Engineer: A helix tyrosine, ringed by binder side chains, marks this site on a DegV family protein from a Dehalococcoidia bacterium.

The target is: MAIKVVTDSGADLPAQLAEELGITVVPLYVRFGEEVYRDRVDISEDEFYRRLLHDPVHPSTTQPTPQDFADVYQKLSKEADGIISIHISR

The starting nanobody is: QVKLEESGGGSVQAGGSLRLSCAASGHIDSNNIMGWFRQVPGKEREGVARIVTSKGIIWYADSVRDRFTISQDNAKNTVYLQMNSLKLEDTAIYYCTLEIVKYRGVLTREFVWGQGTQVTVSS

Predicted starting complex, target first:
Amino acid sequence: MAIKVVTDSGADLPAQLAEELGITVVPLYVRFGEEVYRDRVDISEDEFYRRLLHDPVHPSTTQPTPQDFADVYQKLSKEADGIISIHISR
Amino acid sequence: QVKLEESGGGSVQAGGSLRLSCAASGHIDSNNIMGWFRQVPGKEREGVARIVTSKGIIWYADSVRDRFTISQDNAKNTVYLQMNSLKLEDTAIYYCTLEIVKYRGVLTREFVWGQGTQVTVSS
Repeated sequence: MAIKVVTDSGADLPAQLAEELGITVVPLYVRFGEEVYRDRVDISEDEFYRRLLHDPVHPSTTQPTPQDFADVYQKLSKEADGIISIHISR
Repeated sequence: QVKLEESGGGSVQAGGSLRLSCAASGHIDSNNIMGWFRQVPGKEREGVARIVTSKGIIWYADSVRDRFTISQDNAKNTVYLQMNSLKLEDTAIYYCTLEIVKYRGVLTREFVWGQGTQVTVSS
């Protein structure tokens, strides 16, 4: 029996702990002006802070789309008997 | 509440040095940004030097690069600005800042500003 756990990067779960616990993290989007990055995928934490110090454009975050979650669920369903998804509400 | 205690300003002749100090008190999370902005009367505030305290990532304004050095003592939640080779144009009010950034959920940024420290450079 293989149960996969999914959350988004808003849960503030350290990457090492997510890996140790086998938790799949769906990235939030980080936006600097017109540039959009997937958190932990397209932009590291160090690079985020470098941009924050240097770039006058204030960043913002947005939640993953329903399709982003669906894509992850589809991939995981090939390997798992079930999926538990934990979402951080606002 | 987080409070900032600033010290070290004053008057100096051009070419001289001053050291500014800023201690943060209260609960301080990781990944804060501390540093200084300065303001000449009648002009907008400008950044001088900033450091991400947990990572040691540093930024300097071009006008002070190679003359000013920011450093930290994390045990005391304190940052220092060593200001060497001071010029007349460095005359300003220097404000210590603490920026609290929460990045992993909703992005929030909160700025705490010090009272300001006068630095005057004379010929």

Analyst: Every structure and binding verdict here is computed, not measured. Numbering runs sequentially along each chain. Substituted residues are the binder's, and the partners they touch are the target's.

Engineer: Arg50 touches Leu53, Lys55 pairs with Glu45 and Asp46, and Tyr103 hydrogen-bonds Asp39. How would you describe the impact of R50K, K55L and Y103F?

Analyst: Negative, most likely. No reliable pose emerges, but removing a charge and a hydroxyl may leave those acids unpartnered.

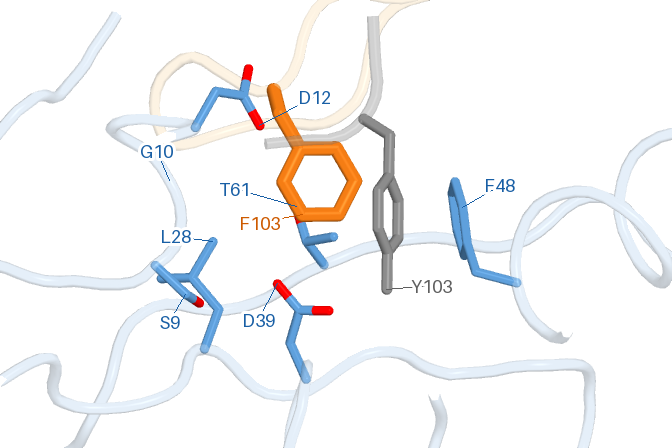
Y103F near target Asp39 and Phe48, with the old side chain gray, the new orange and target residues blue. Each close-up shows one of several predicted models, with close polar atoms joined by dashes; some don't hold up in repeat predictions, and the text doesn't count them.

Engineer: Val52 in CDR2 rests against Tyr49 and Leu53. Do V52L, K55Y and Y103K hurt binding?

Analyst: Yes, predicted binding suffers. Without a dependable pose, losing Lys55's charge is only a suspect.

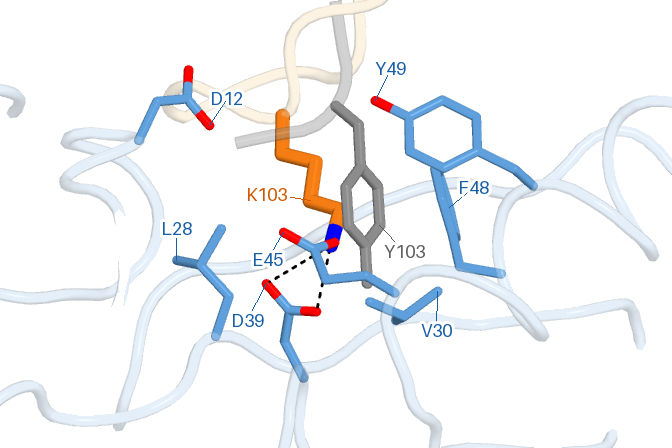
Y103K near target Asp12 and Asp39.

Engineer: Asn31 hydrogen-bonds Glu45, and Val106 touches Arg90. Is the N31V, K55R, V106G variant predicted to bind more strongly?

Analyst: No, it appears comparable, so the start remains the incumbent. Arg55 keeps both salt bridges and Val31 packs against Tyr49, perhaps preserving what matters.

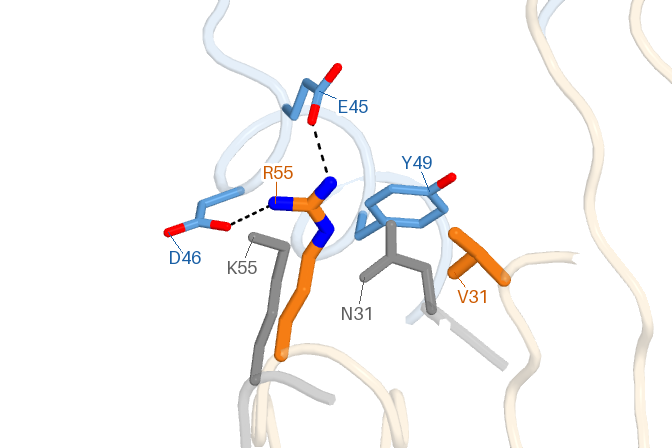
K55R and N31V beside target Glu45, Asp46 and Tyr49.

Engineer: Thr53 has no steady partner, Tyr103 touches Asp39, Glu45 and Phe48, and Leu107 lies along Pro59 to Thr61. Tell me whether T53V, Y103R and L107V gain or lose affinity.

Analyst: They gain predicted affinity and form the new incumbent. Arg103 bridges Asp12 and Asp39, Val107 bonds to Pro59 backbone to backbone, and binder Arg104 picks up Asp8. Val53 stays unengaged. Matching CDR3's positive charges to these acids probably helps, though no substitution is isolated.

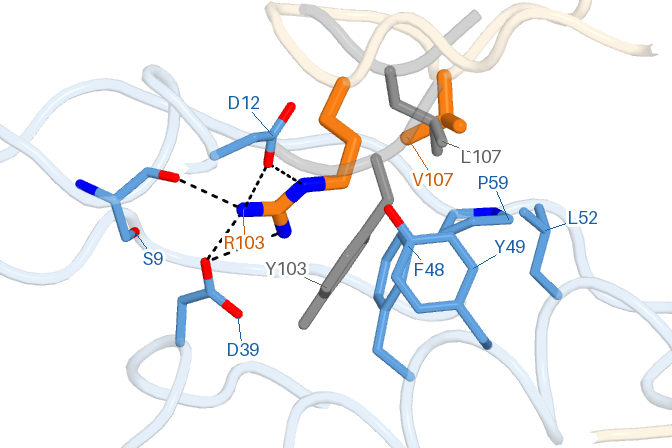
Y103R and L107V among target Asp12, Asp39, Phe48 and Pro59.

Engineer: Gly105 bonds to Thr61's backbone, Val107 touches Phe48 and Pro59, and Arg109 grazes Leu52. Would G105K, V107Y and R109S be a step backward?

Analyst: Yes, modelled binding worsens greatly. Lys105 reaches Gln63 but loses the Thr61 bonds, and Tyr107 loses the Pro59 bond. Bulk may disturb the loop's backbone pairing.

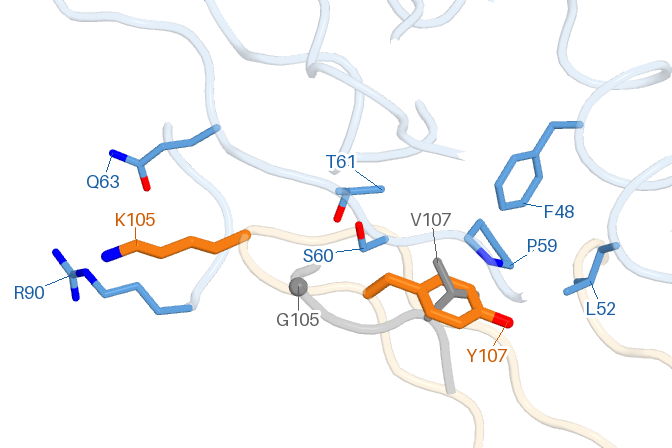
V107Y and G105K near target Pro59, Thr61 and Gln63.

Engineer: Ile33 in CDR1 brushes Leu52 and Leu53, while Ile57 contacts Asp46, Tyr49 and Arg50. What is the impact of I33F, I57Y and G105Q?

Analyst: Strongly negative, most likely, with no trustworthy pose. The rings may crowd the target helix.

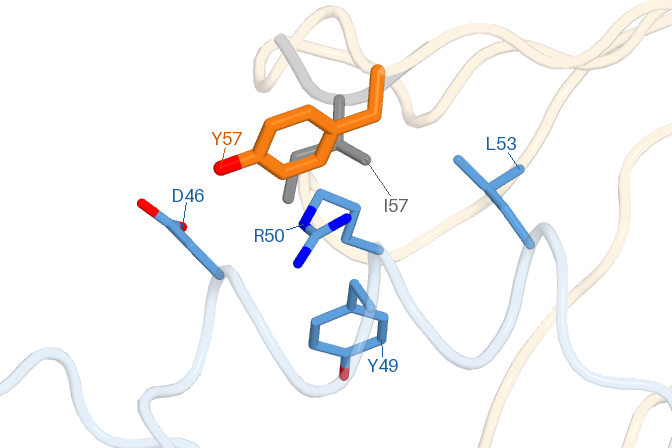
I57Y beside target Asp46, Tyr49 and Arg50.

Engineer: Arg104 pairs with Asp8 and bonds to Ile88's backbone. Do I33Y, R104Y and G105D hurt binding?

Analyst: Yes, badly, in the prediction. The pose is uncertain, but a less positive CDR3 plausibly suits this acidic patch poorly.

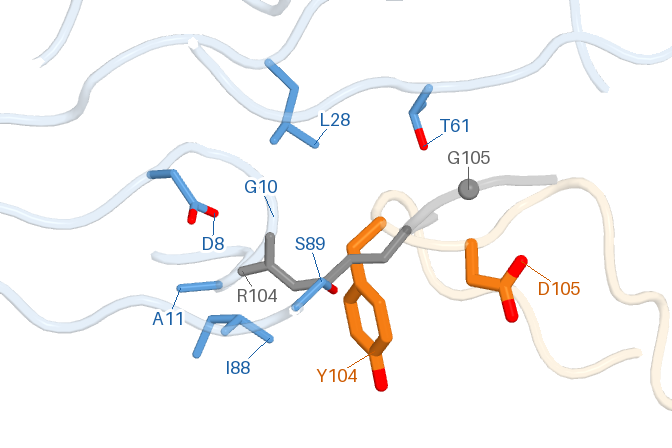
R104Y and G105D near target Asp8, Thr61 and Ile88.

Engineer: Lys55 pairs with Glu45, Ile57 lies on the helix, and Arg103 bridges two aspartates. Is the K55R, I57L, R103Y variant predicted to bind more strongly?

Analyst: No, it appears far weaker, and the pose shifts. Tyr103 touches Glu45 and Phe48 but cannot form salt bridges, a likely cost.

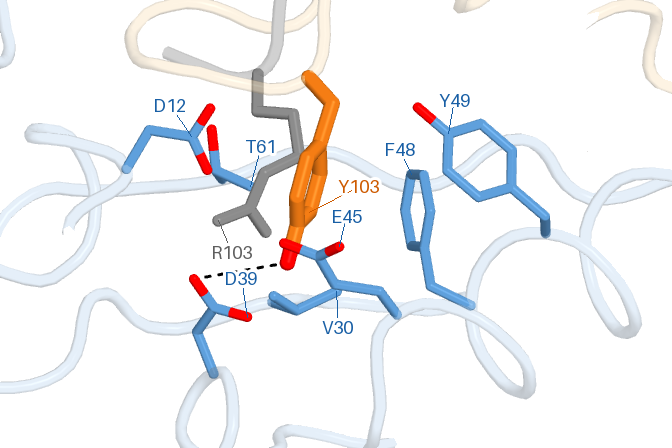
R103Y among target Asp12, Asp39, Glu45 and Phe48.

Engineer: Thr108 makes no lasting contact. Does the K55R, R103Y, T108S variant gain or lose affinity?

Analyst: It loses much predicted affinity. Tyr103 hydrogen-bonds Asp39, and binder Arg104 trades Asp8 for Asp12. Since Ser108 stays unengaged and K55R appeared tolerable earlier, suspicion falls on losing Arg103.

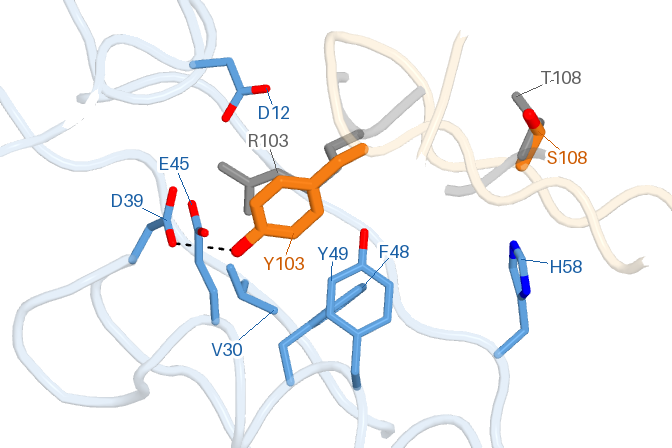
R103Y and T108S with target Asp39, Phe48 and His58.

Engineer: Ile33 only skims Leu53, while Val106 and Arg109 skim His58. Would I33L, V106R and R109N be a step backward?

Analyst: No, a predicted step forward, giving the new incumbent. Leu33 settles against Leu53 and Arg106 against His58, while Asn109 has no steady partner. Firmer packing may explain the shared gain.

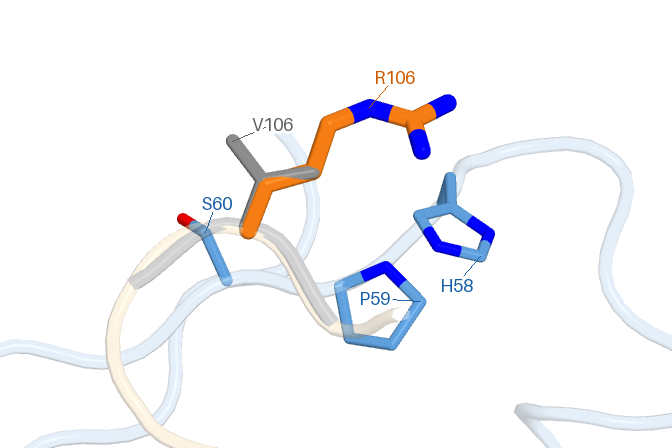
V106R beside target His58, Pro59 and Ser60.

Engineer: Binder Leu33 and, faintly, Arg50 touch Leu53, while Ile57 touches target Asp46 and Arg50. How would you describe L33Y, R50V and I57Q?

Analyst: Very negative, most likely. No convincing pose forms, though more polar groups at 33 and 57 may spoil the helix packing.

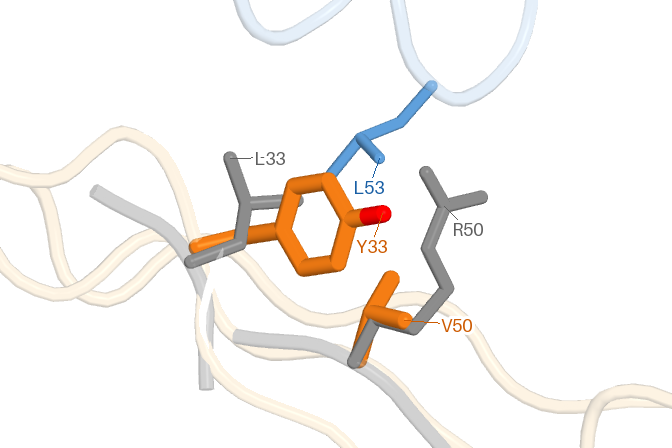
L33Y and R50V near target Leu53, overlaid on the incumbent's pose.

Engineer: Leu33 meets Leu53, while Lys55 and Arg104 hold salt bridges. Do L33R, K55R and R104S hurt binding?

Analyst: Yes, predicted binding falls sharply, leaving placement uncertain. Serine cannot replace the Asp8 salt bridge, and arginine may suit Leu53 poorly.

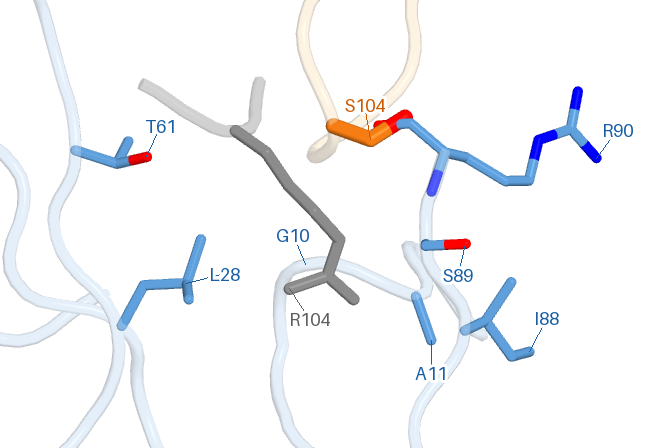
R104S near target Gly10 and Ile88, overlaid on the incumbent's pose.

Engineer: Asn31 now hydrogen-bonds Tyr49, Gly105 holds Thr61, and Arg106 touches His58. Should N31F, G105L and R106G strengthen binding?

Analyst: No, it is predicted to be much weaker. Phe31 leaves Tyr49, Leu105 meets Arg90, and Gly106 bonds to Thr61 instead. Binder Val107 loses its Pro59 bond, suggesting a displaced loop.

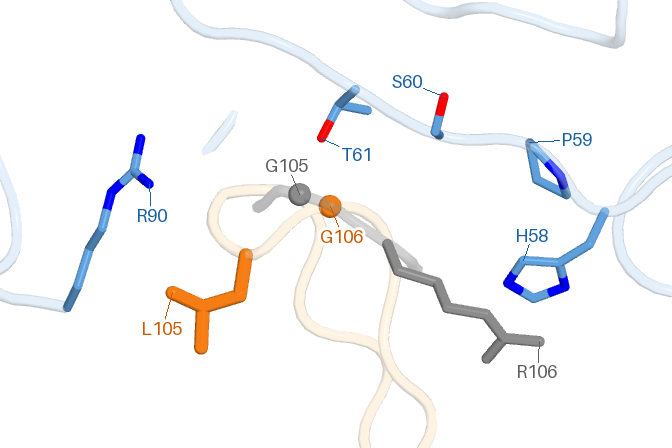
R106G and G105L near target His58, Thr61 and Arg90.

Engineer: Val101 sits against Tyr49 and Leu52, Lys102 grazes Arg90, and Arg106 meets His58. Do V101K, K102D and R106K gain or lose affinity?

Analyst: They lose computed affinity heavily. There is no firm pose, but burying lysine against hydrophobic residues could be costly.

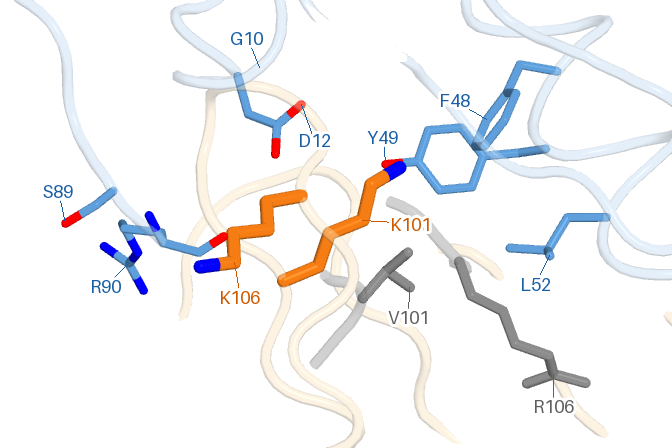
V101K and R106K with target Tyr49, Leu52 and Arg90, overlaid on the incumbent's pose.

Engineer: With Ile57 on Asp46, Gly105 on Thr61 and Arg106 on His58, would I57V, G105T and R106A be a step backward?

Analyst: Yes, a large predicted one. Val57 still contacts the helix, but Thr105 and Ala106 merely brush Thr61, and binder Val107's Pro59 bond disappears. Lost backbone pairing again seems plausible.

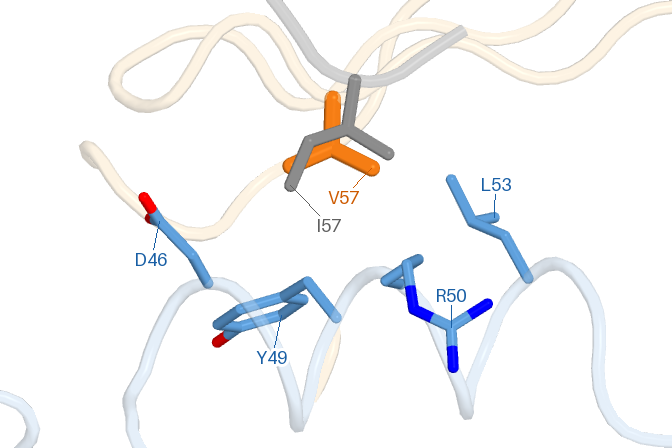
I57V beside target Asp46, Tyr49 and Arg50.

Engineer: Arg103 and Arg104 engage the aspartates, and Gly105 engages Thr61. What is the impact of R103H, R104A and G105S?

Analyst: Severely negative, most likely. No pose is credible, perhaps because both arginine charges are gone.

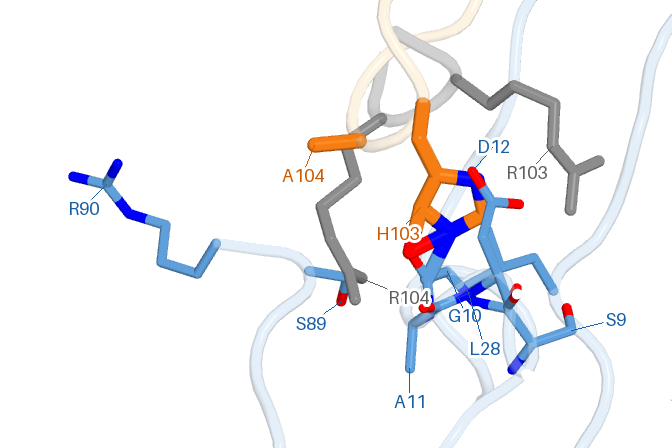
R103H and R104A near target Ser9, Gly10 and Asp12.

Engineer: Val52 touches Tyr49, and Ile58's backbone bonds to His54. Do V52R, I58F and G105Q hurt binding?

Analyst: Yes, greatly, as modelled. Yet Arg52 pairs with Asp46, Phe58 keeps its bond, and Gln105 retains the Thr61 bonds. The cost may lie elsewhere: binder Lys55 loses Glu45 and Tyr49, and Val107 loses its Pro59 bond.

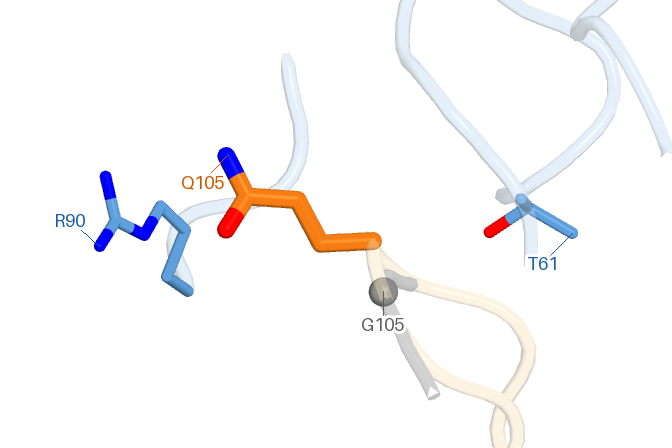
G105Q beside target Thr61 and Arg90.

Engineer: Ile57 contacts the helix, Arg103 bridges Asp12 and Asp39, and Val107 nestles among Phe48, Leu52 and Pro59. Is the I57L, R103Y, V107L variant predicted to bind more strongly?

Analyst: No, it appears far weaker. Its pose is unresolved, but the loss fits the other returns to Tyr103.

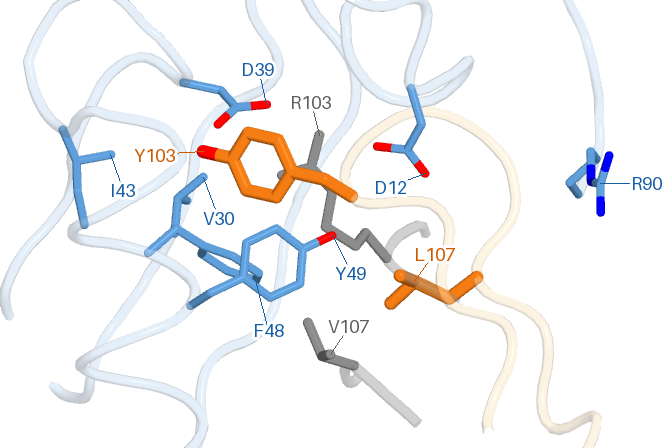
R103Y and V107L with target Asp12, Asp39 and Phe48, overlaid on the incumbent's pose.

Engineer: Which design comes out best?

Analyst: The incumbent carrying I33L, T53V, Y103R, V106R, L107V and R109N. Its predicted binding is far better than the start's, with moderate confidence in the interface.

Its sequence is: QVKLEESGGGSVQAGGSLRLSCAASGHIDSNNLMGWFRQVPGKEREGVARIVVSKGIIWYADSVRDRFTISQDNAKNTVYLQMNSLKLEDTAIYYCTLEIVKRRGRVTNEFVWGQGTQVTVSS

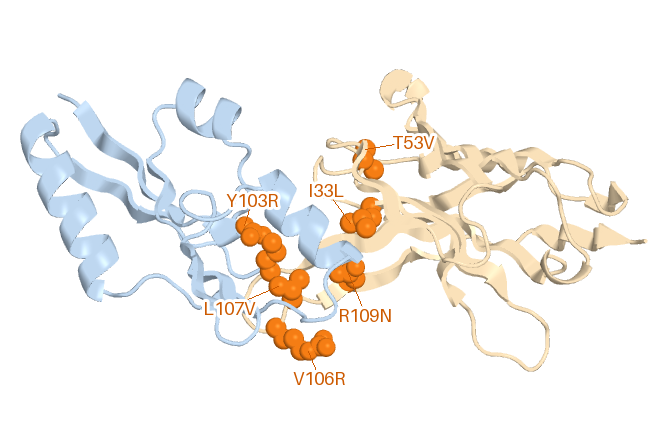
The final complex, with the target pale blue, the binder pale orange and substituted side chains as orange spheres.

Engineer: What does this target want from a binder?

Analyst: The predictions favor arginines at binder positions 103 and 104, facing target Asp12, Asp39 and Asp8. Beside them, they favor Gly105 and a compact Val107, whose backbones pair with target Thr61 and Pro59, with Arg106 against His58.

Along the target helix, they favor a positive residue at binder position 55 for Glu45 and Asp46, and aliphatic side chains at 33, 52, 57 and 101 around Tyr49 and Leu53. Variants fare worse when they remove those positive charges, enlarge Gly105, or put rings or charges at the aliphatic positions. Because the substitutions come in groups, each single-position preference remains an inference.